Designing a minibinder against a mycobacterial glycoside hydrolase family 5 domain protein

The target is a glycoside hydrolase family 5 C-terminal domain-containing protein from Mycobacteriaceae.

Target sequence: MVYDPTQPPIGDNVNTANLETLAQPYPQVVAGTPNSWSFDNGVFQFSYSTEHADGTGAFAAGSQTTISVPTVEFPSGYQVTVTGGEVISAPNAPALIIASNAGATAVSVTVSPAATG

Starting binder: SNYAGRRRYQFTFIAKSRAEADRLRRESIRYARRRLGAVPLRVAVVPDDLEGILFLMLDFIEQ

All structures and mutation effects here are inferred from computer predictions, not measured.

Round 1. Problem: How does the starting binder fare with loop mutations L41I and L50V, plus F55N in strand 4? Solution: The variant underperforms in silico, so the start remains the running best. Neither design is placed reliably on the target, so contacts cannot explain the difference.

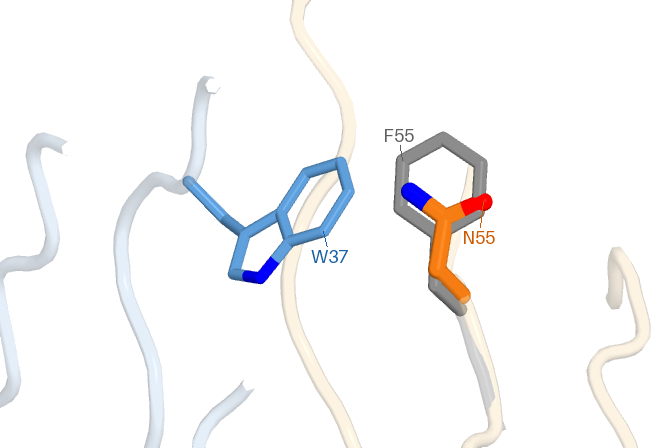
F55N near target W37, with the old binder laid onto the new pose, the old side chain gray, the new one orange and the target residue blue. Only one of the repeated predictions is pictured each time, with dashes for its possible hydrogen bonds; the text follows the consensus of the predictions, so the two can differ.

Round 2. Problem: What comes of the strand mutations R8N, D49E and M57L? Solution: By the model, binding is less likely, and the start is kept. There is still no dependable binding arrangement to interpret.

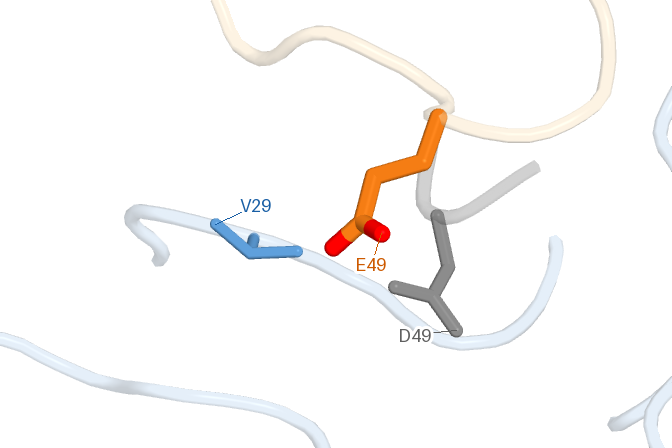
D49E near target V29, with the old binder laid onto the new pose.

Round 3. Problem: What do P47L and D48E in strand 3 do alongside L58M in strand 4? Solution: They far outperform the start in silico and give the new running best. A defined interface appears: binder L47 rests against target P27, Q28 and V30, while binder E48 forms backbone hydrogen bonds with target Q28 and V30. Binder M58 makes no lasting contact. Proline lacks a backbone NH and can distort a strand, so its removal plausibly helps the two strands pair, though no mutation is tested alone.

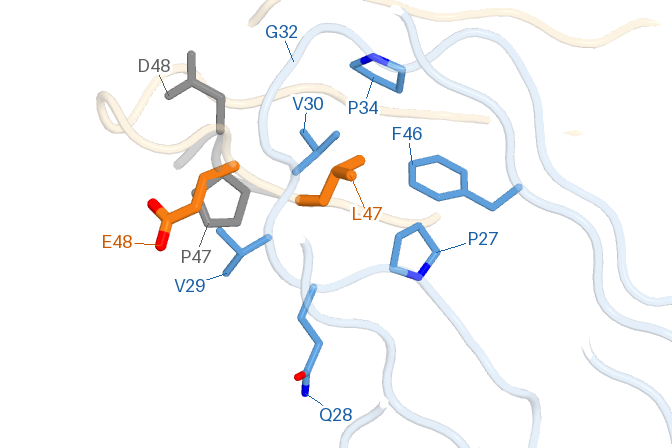
P47L and D48E with target P27, Q28, V30 and F46.

Round 4. Problem: How do Y3F and E51Q in loops, with I14K in strand 1, compare with the running best? Solution: They underperform heavily in silico and are dropped. Binder E51 had hydrogen-bonded to target H52 and leaned on F59, while binder Y3 and I14 grazed target D40 and A53, respectively. The variant has no reliable placement. Losing the acid beside histidine may matter, but the other mutations could contribute.

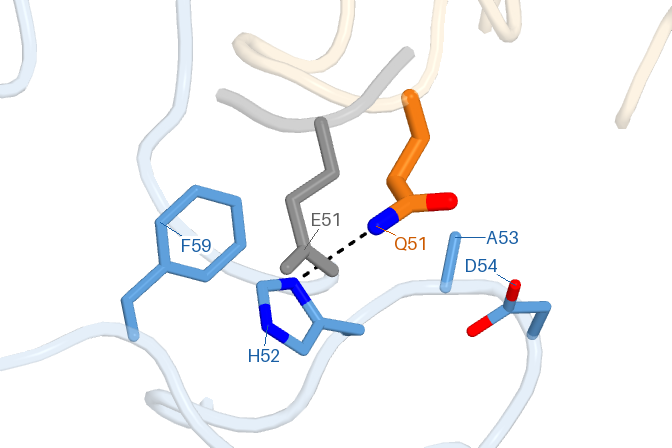
E51Q with target H52, A53, D54 and F59.

Round 5. Problem: What follows from Q10E and T12I in strand 1, plus Q63N at the C-terminus? Solution: The design is much less likely to bind, by the model, and is set aside. Binder Q10 had hydrogen-bonded to the backbone of target W37, binder T12 brushed target P34 and N35, and binder Q63 had no regular partner. Docking now becomes uncertain, perhaps because glutamate cannot donate a hydrogen bond as glutamine does.

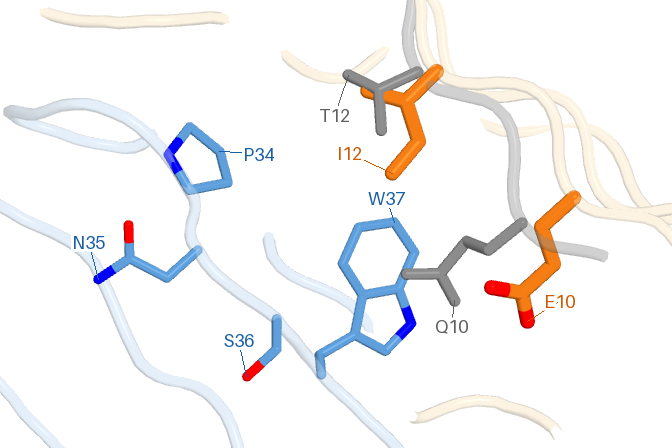
T12I and Q10E with target P34, N35, S36 and W37.

Round 6. Problem: What happens with E48V in strand 3, L50Q in the next loop and D59Q in strand 4? Solution: The trio underperforms by a wide margin in silico, leaving the running best unchanged. Binder E48 and L50 had paired with the target backbone, with the leucine against target A31 and F59, and binder D59 had skimmed target W37. No trustworthy pose remains. Polar glutamine may suit the leucine's nonpolar site poorly.

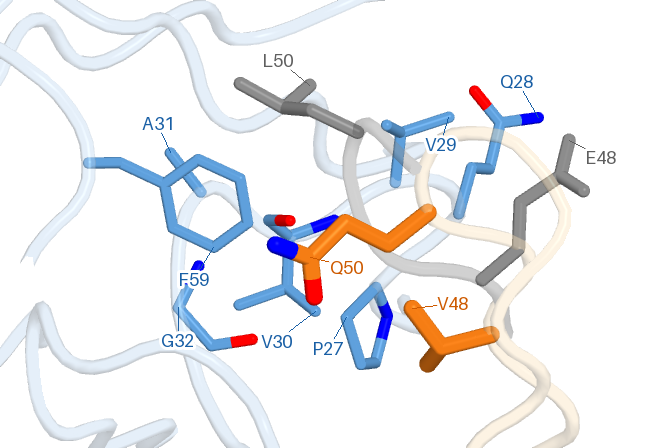
L50Q and E48V laid onto the earlier pose, near target Q28, V30, A31 and F59.

Round 7. Problem: How does the binder respond to E48K in strand 3 with loop mutations L50P and Q63N? Solution: Binding becomes far less likely, by the model, and none is kept. The binder no longer settles in a clear position. Binder E48 and L50 had both bonded to the backbone of target V30, and proline, lacking an NH, could break that pairing. The charge reversal may also count.

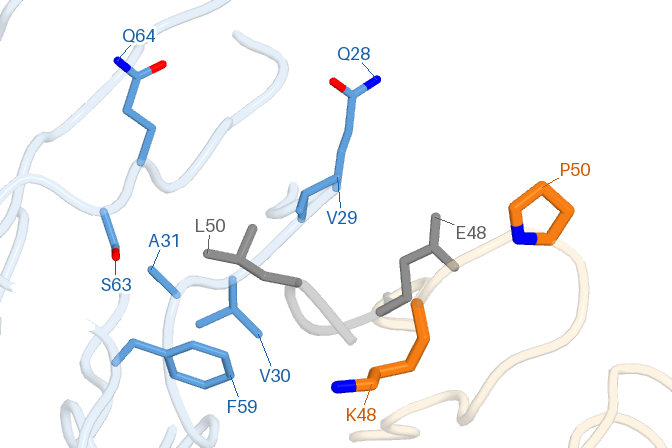
E48K and L50P laid onto the earlier pose, near target Q28, V30, A31 and F59.

Round 8. Problem: What results from T12I in strand 1 with loop mutations V43P and Q63N? Solution: This design outperforms the running best in silico and replaces it. Binder I12 sits against target P34 and N35, which threonine only brushed. Binder position 43 trades a light touch on target W37 for light touches on target Y3, T21 and Q24, and binder N63 has no steady partner. Binder L47, E51 and M57 gain packing against target F46, H52 and P27, respectively. Closer packing may explain the gain, but credit cannot be divided. Round 5 shares T12I and Q63N, which casts suspicion on Q10E there.

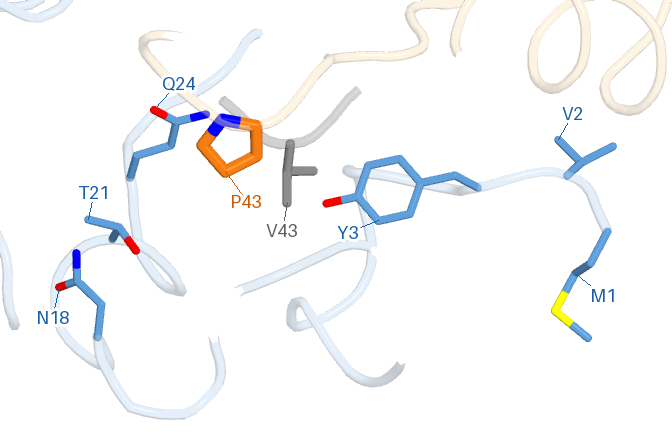
V43P with target Y3, T21 and Q24.

Round 9. Problem: What does D49M alone do in strand 3? Solution: It underperforms sharply in silico and is discarded. Binder D49 had lain against target F59, whereas the methionine variant finds no convincing placement. An aromatic neighbor might seem to invite a hydrophobic residue, but aspartate's shortness or charge may support the adjoining loop.

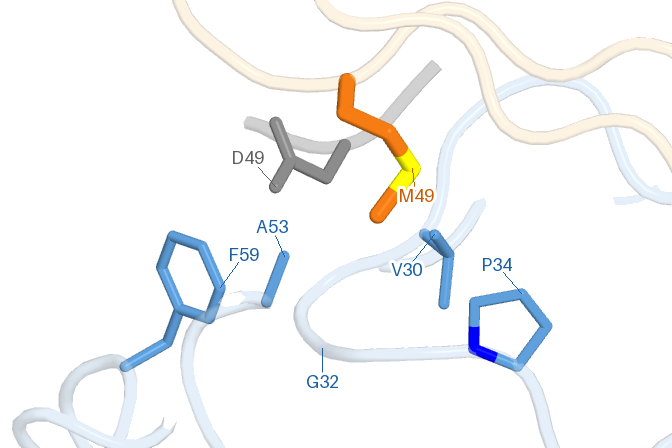
D49M laid onto the earlier pose, near target V30, A53 and F59.

Round 10. Problem: What is the effect of the single loop mutation E51P? Solution: By the model, the variant is much less likely to bind, so glutamate stays. Binder E51 had touched target H52 and F59, hydrogen-bonding to the histidine, and the pose is now uncertain. Proline cannot make that side-chain bond and also restricts the loop, either of which could be responsible.

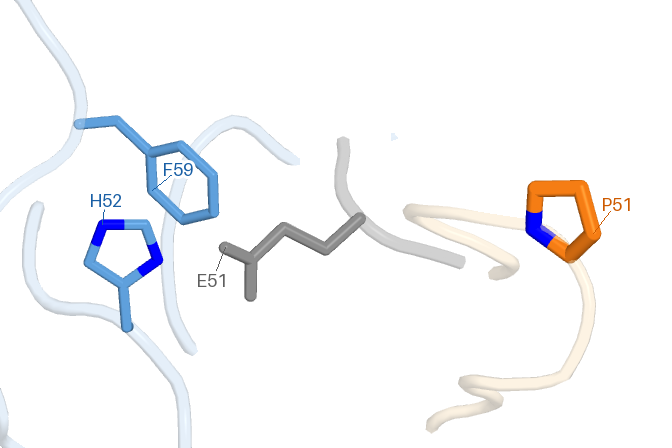
E51P laid onto the earlier pose, near target H52 and F59.

Round 11. Problem: How do loop mutations R42I and E51Y fare with F55H in strand 4? Solution: Together they underperform in silico and are not carried forward. Binder R42 had contacted target W37 and F39, bonded to the F39 backbone and formed a salt bridge with target D40. In the shifted pose, isoleucine meets target Q24 instead. Binder Y51 retains glutamate's contacts, but binder H55 keeps only target P34, losing V30, T33 and A53. These losses seem to outweigh new packing between binder I12 and target W37.

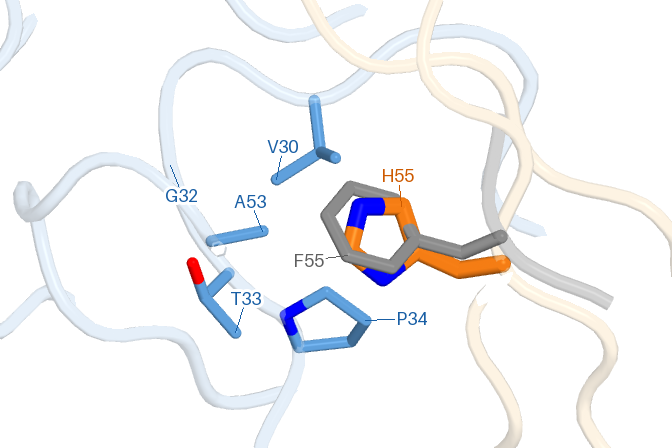
F55H with target V30, T33, P34 and A53.

Round 12. Problem: What does the loop mutation L50V do by itself? Solution: It makes binding far less likely, by the model, and leucine is retained. Valine preserves the backbone bond to target V30 and the contacts with A31 and F59, and adds target V29. However, the pose moves: binder P43 gains target L22, while binder E51 and M57 lose packing against target H52 and F46, respectively. Local contacts do not explain the drop, so leucine may help seat the whole binder.

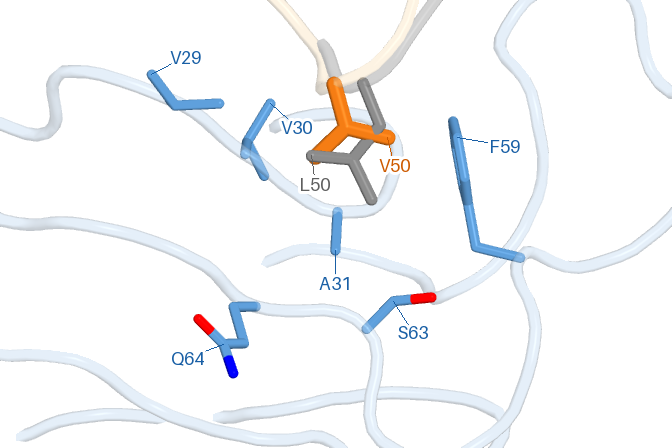
L50V with target V29, V30, A31 and F59.

Round 13. Problem: What comes of A19W in the helix with R42M and L50S in loops? Solution: The set underperforms severely in silico and is dropped. No dependable complex emerges. Binder A19 had no consistent contact, so the likelier causes are methionine's inability to form a salt bridge with target D40 and serine's poor coverage of target A31 and F59.

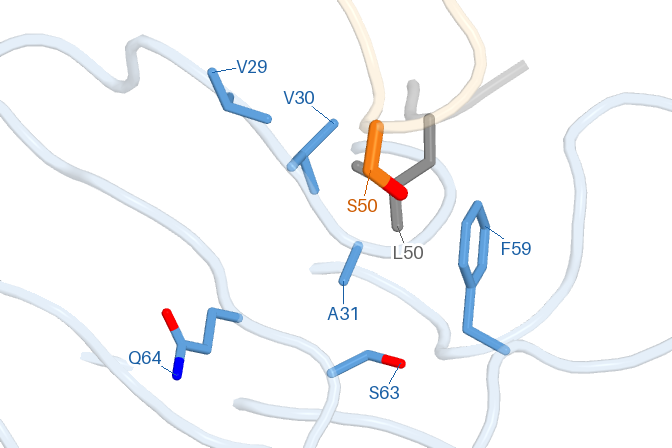
L50S with target V30, A31 and F59.

Round 14. Problem: How does D49W in strand 3 compare with the running best? Solution: It is far less likely to bind, by the model, and aspartate remains. The contact with target F59 gives way to an uncertain placement. Methionine behaves similarly, suggesting that this position tolerates large hydrophobic side chains poorly.

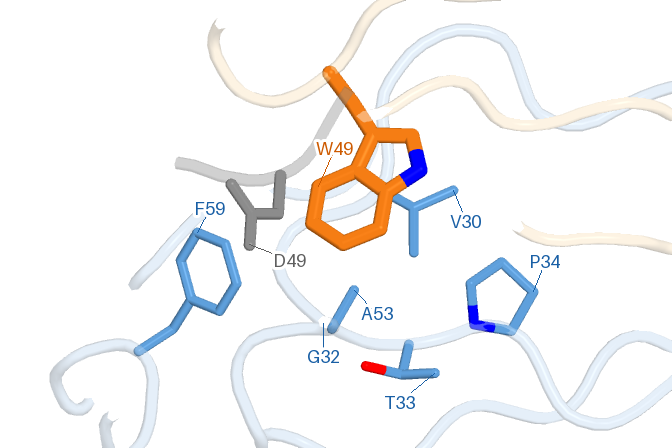
D49W with target V30, P34, A53 and F59.

Round 15. Problem: What happens with I14Y in strand 1, D22T in the helix and F55A in strand 4? Solution: In silico the variant greatly underperforms, and the running best stands. Its position on the target is unresolved. Binder I14 had only grazed target A53, and binder D22 had no stable contact. Removing the ring that covered target V30, T33, P34 and A53 is the leading suspect, though it is not isolated.

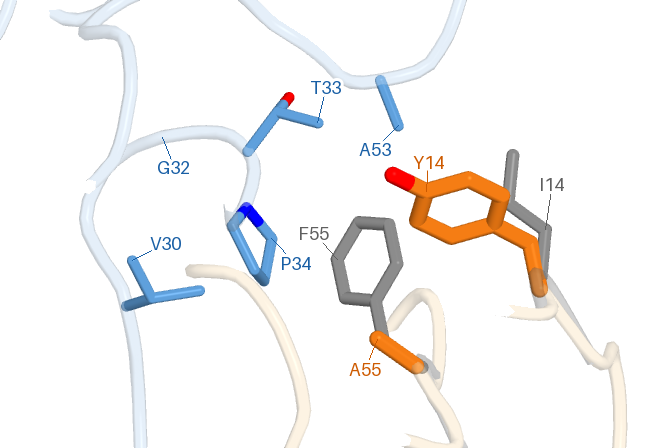
F55A and I14Y with target V30, T33, P34 and A53.

Round 16. Problem: What follows from V45M in strand 3 with F55Y and M58R in strand 4? Solution: Binding is less likely, by the model, so all three are left behind. Binder M45 keeps target Y26 and adds W37, while binder R58 loses methionine's light touch on that tryptophan. Binder Y55 holds target T33 and P34 but not V30 or A53. The pose shifts, and binder L47 loses target F46. Tyrosine's hydroxyl may fit this largely nonpolar patch poorly, although the effects are entangled.

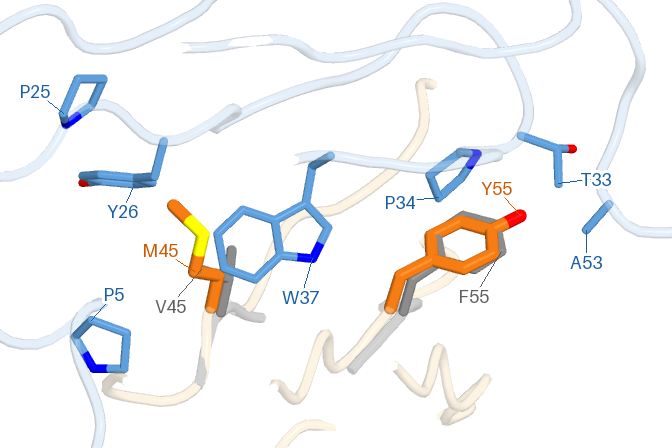
F55Y and V45M with target Y26, T33, P34, W37 and A53.

Round 17. Problem: How does the binder respond to L47E in strand 3 with M57V and M58K in strand 4? Solution: It underperforms markedly in silico, and the mutations are discarded. Binder L47 had covered target P27, Q28, V30 and F46, binder M57 had covered target P27, P34, W37 and F46, and binder M58 had brushed target W37. No clear pose survives. Adding charge and shortening a side chain probably disrupt this hydrophobic cluster.

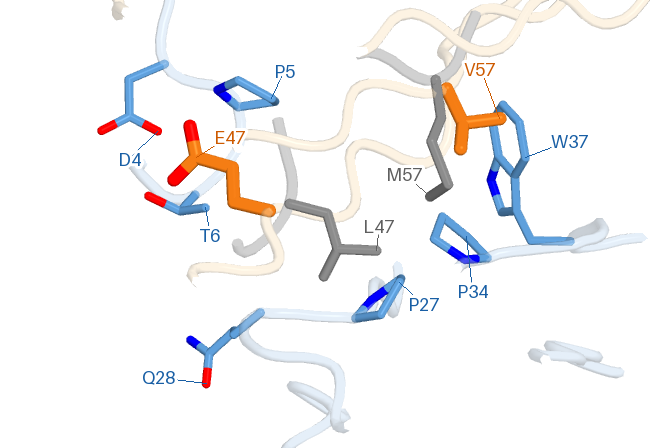
L47E and M57V laid onto the earlier pose, near target P27, Q28, P34 and W37.

Round 18. Problem: What does F55H in strand 4 do alone? Solution: By the model, it leaves the design much less likely to bind, so phenylalanine stays. Histidine keeps target P34 but loses V30, T33 and A53, and binder R42 stops packing against target F39 as the pose moves. The patch appears to prefer a nonpolar ring. Round 11 includes F55H with a milder loss, so its other mutations may partly compensate.

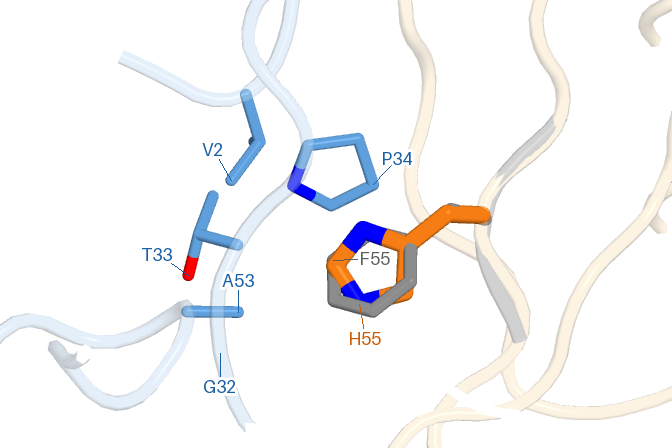
F55H near target T33, P34 and A53, with the old binder laid onto the new pose.

Round 19. Problem: What is the effect of A15V, in the loop after strand 1? Solution: It outperforms in silico and becomes the running best. Neither alanine nor valine contacts the target consistently. The pose adjusts, and binder Y3 gains a hydrogen bond to target D40, while binder R42, E51 and F55 lose packing against target F39, H52 and V30, respectively. The benefit seems indirect, and the contacts do not clearly explain it.

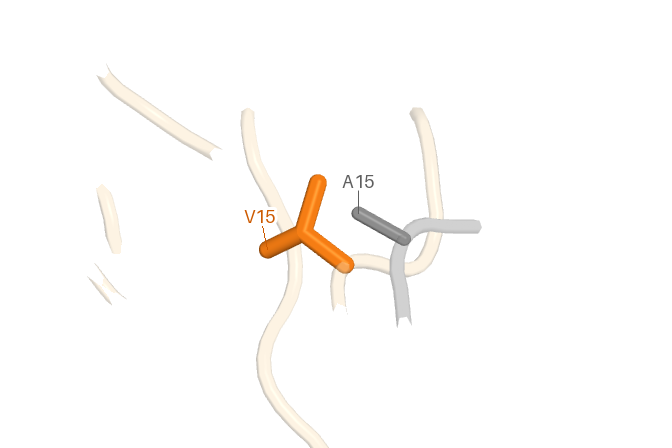
A15V, with no target residue close enough to be drawn.

The overall best design comes from round 19 and carries T12I, A15V, V43P, P47L, D48E, L58M and Q63N. It far outperforms the start in silico, with a confidently predicted interface.

Final binder: SNYAGRRRYQFIFIVKSRAEADRLRRESIRYARRRLGAVPLRPAVVLEDLEGILFLMMDFIEN

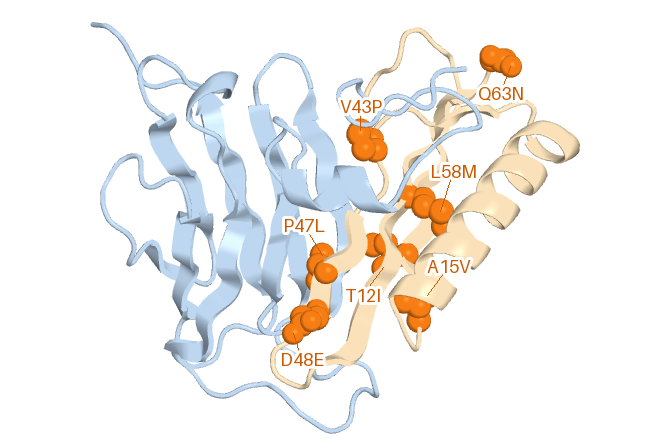
The final complex, with the target pale blue, the binder pale orange and side chains that differ from the start as orange spheres.

The predictions favor a binder that pairs its backbone at positions 48 and 50 with target Q28 and V30 and surrounds that pairing with nonpolar side chains. Binder L47 and M57 share target P27 and F46, binder L50 meets target A31 and F59, and binder F55 covers target T33, P34 and A53. Binder I12 extends the packing to target P34 and N35, and binder V45 to target Y26 and W37.

Around this core, they favor polar partners: arginine at binder position 42 and tyrosine at 3 for target D40, hydrogen-bond donors at binder 8 and 10 for the backbone of target W37, glutamate at binder 51 for target H52, and a small aspartate at binder 49 beside target F59.

Single mutations argue against large hydrophobic residues at binder position 49, valine at 50, proline at 51 and histidine at 55. Less certainly, because the mutations come in groups, the predictions also disfavor proline or charge at 47, proline or polar residues at 50, an acid at 10, alanine or tyrosine at 55, and loss of the arginine at 42.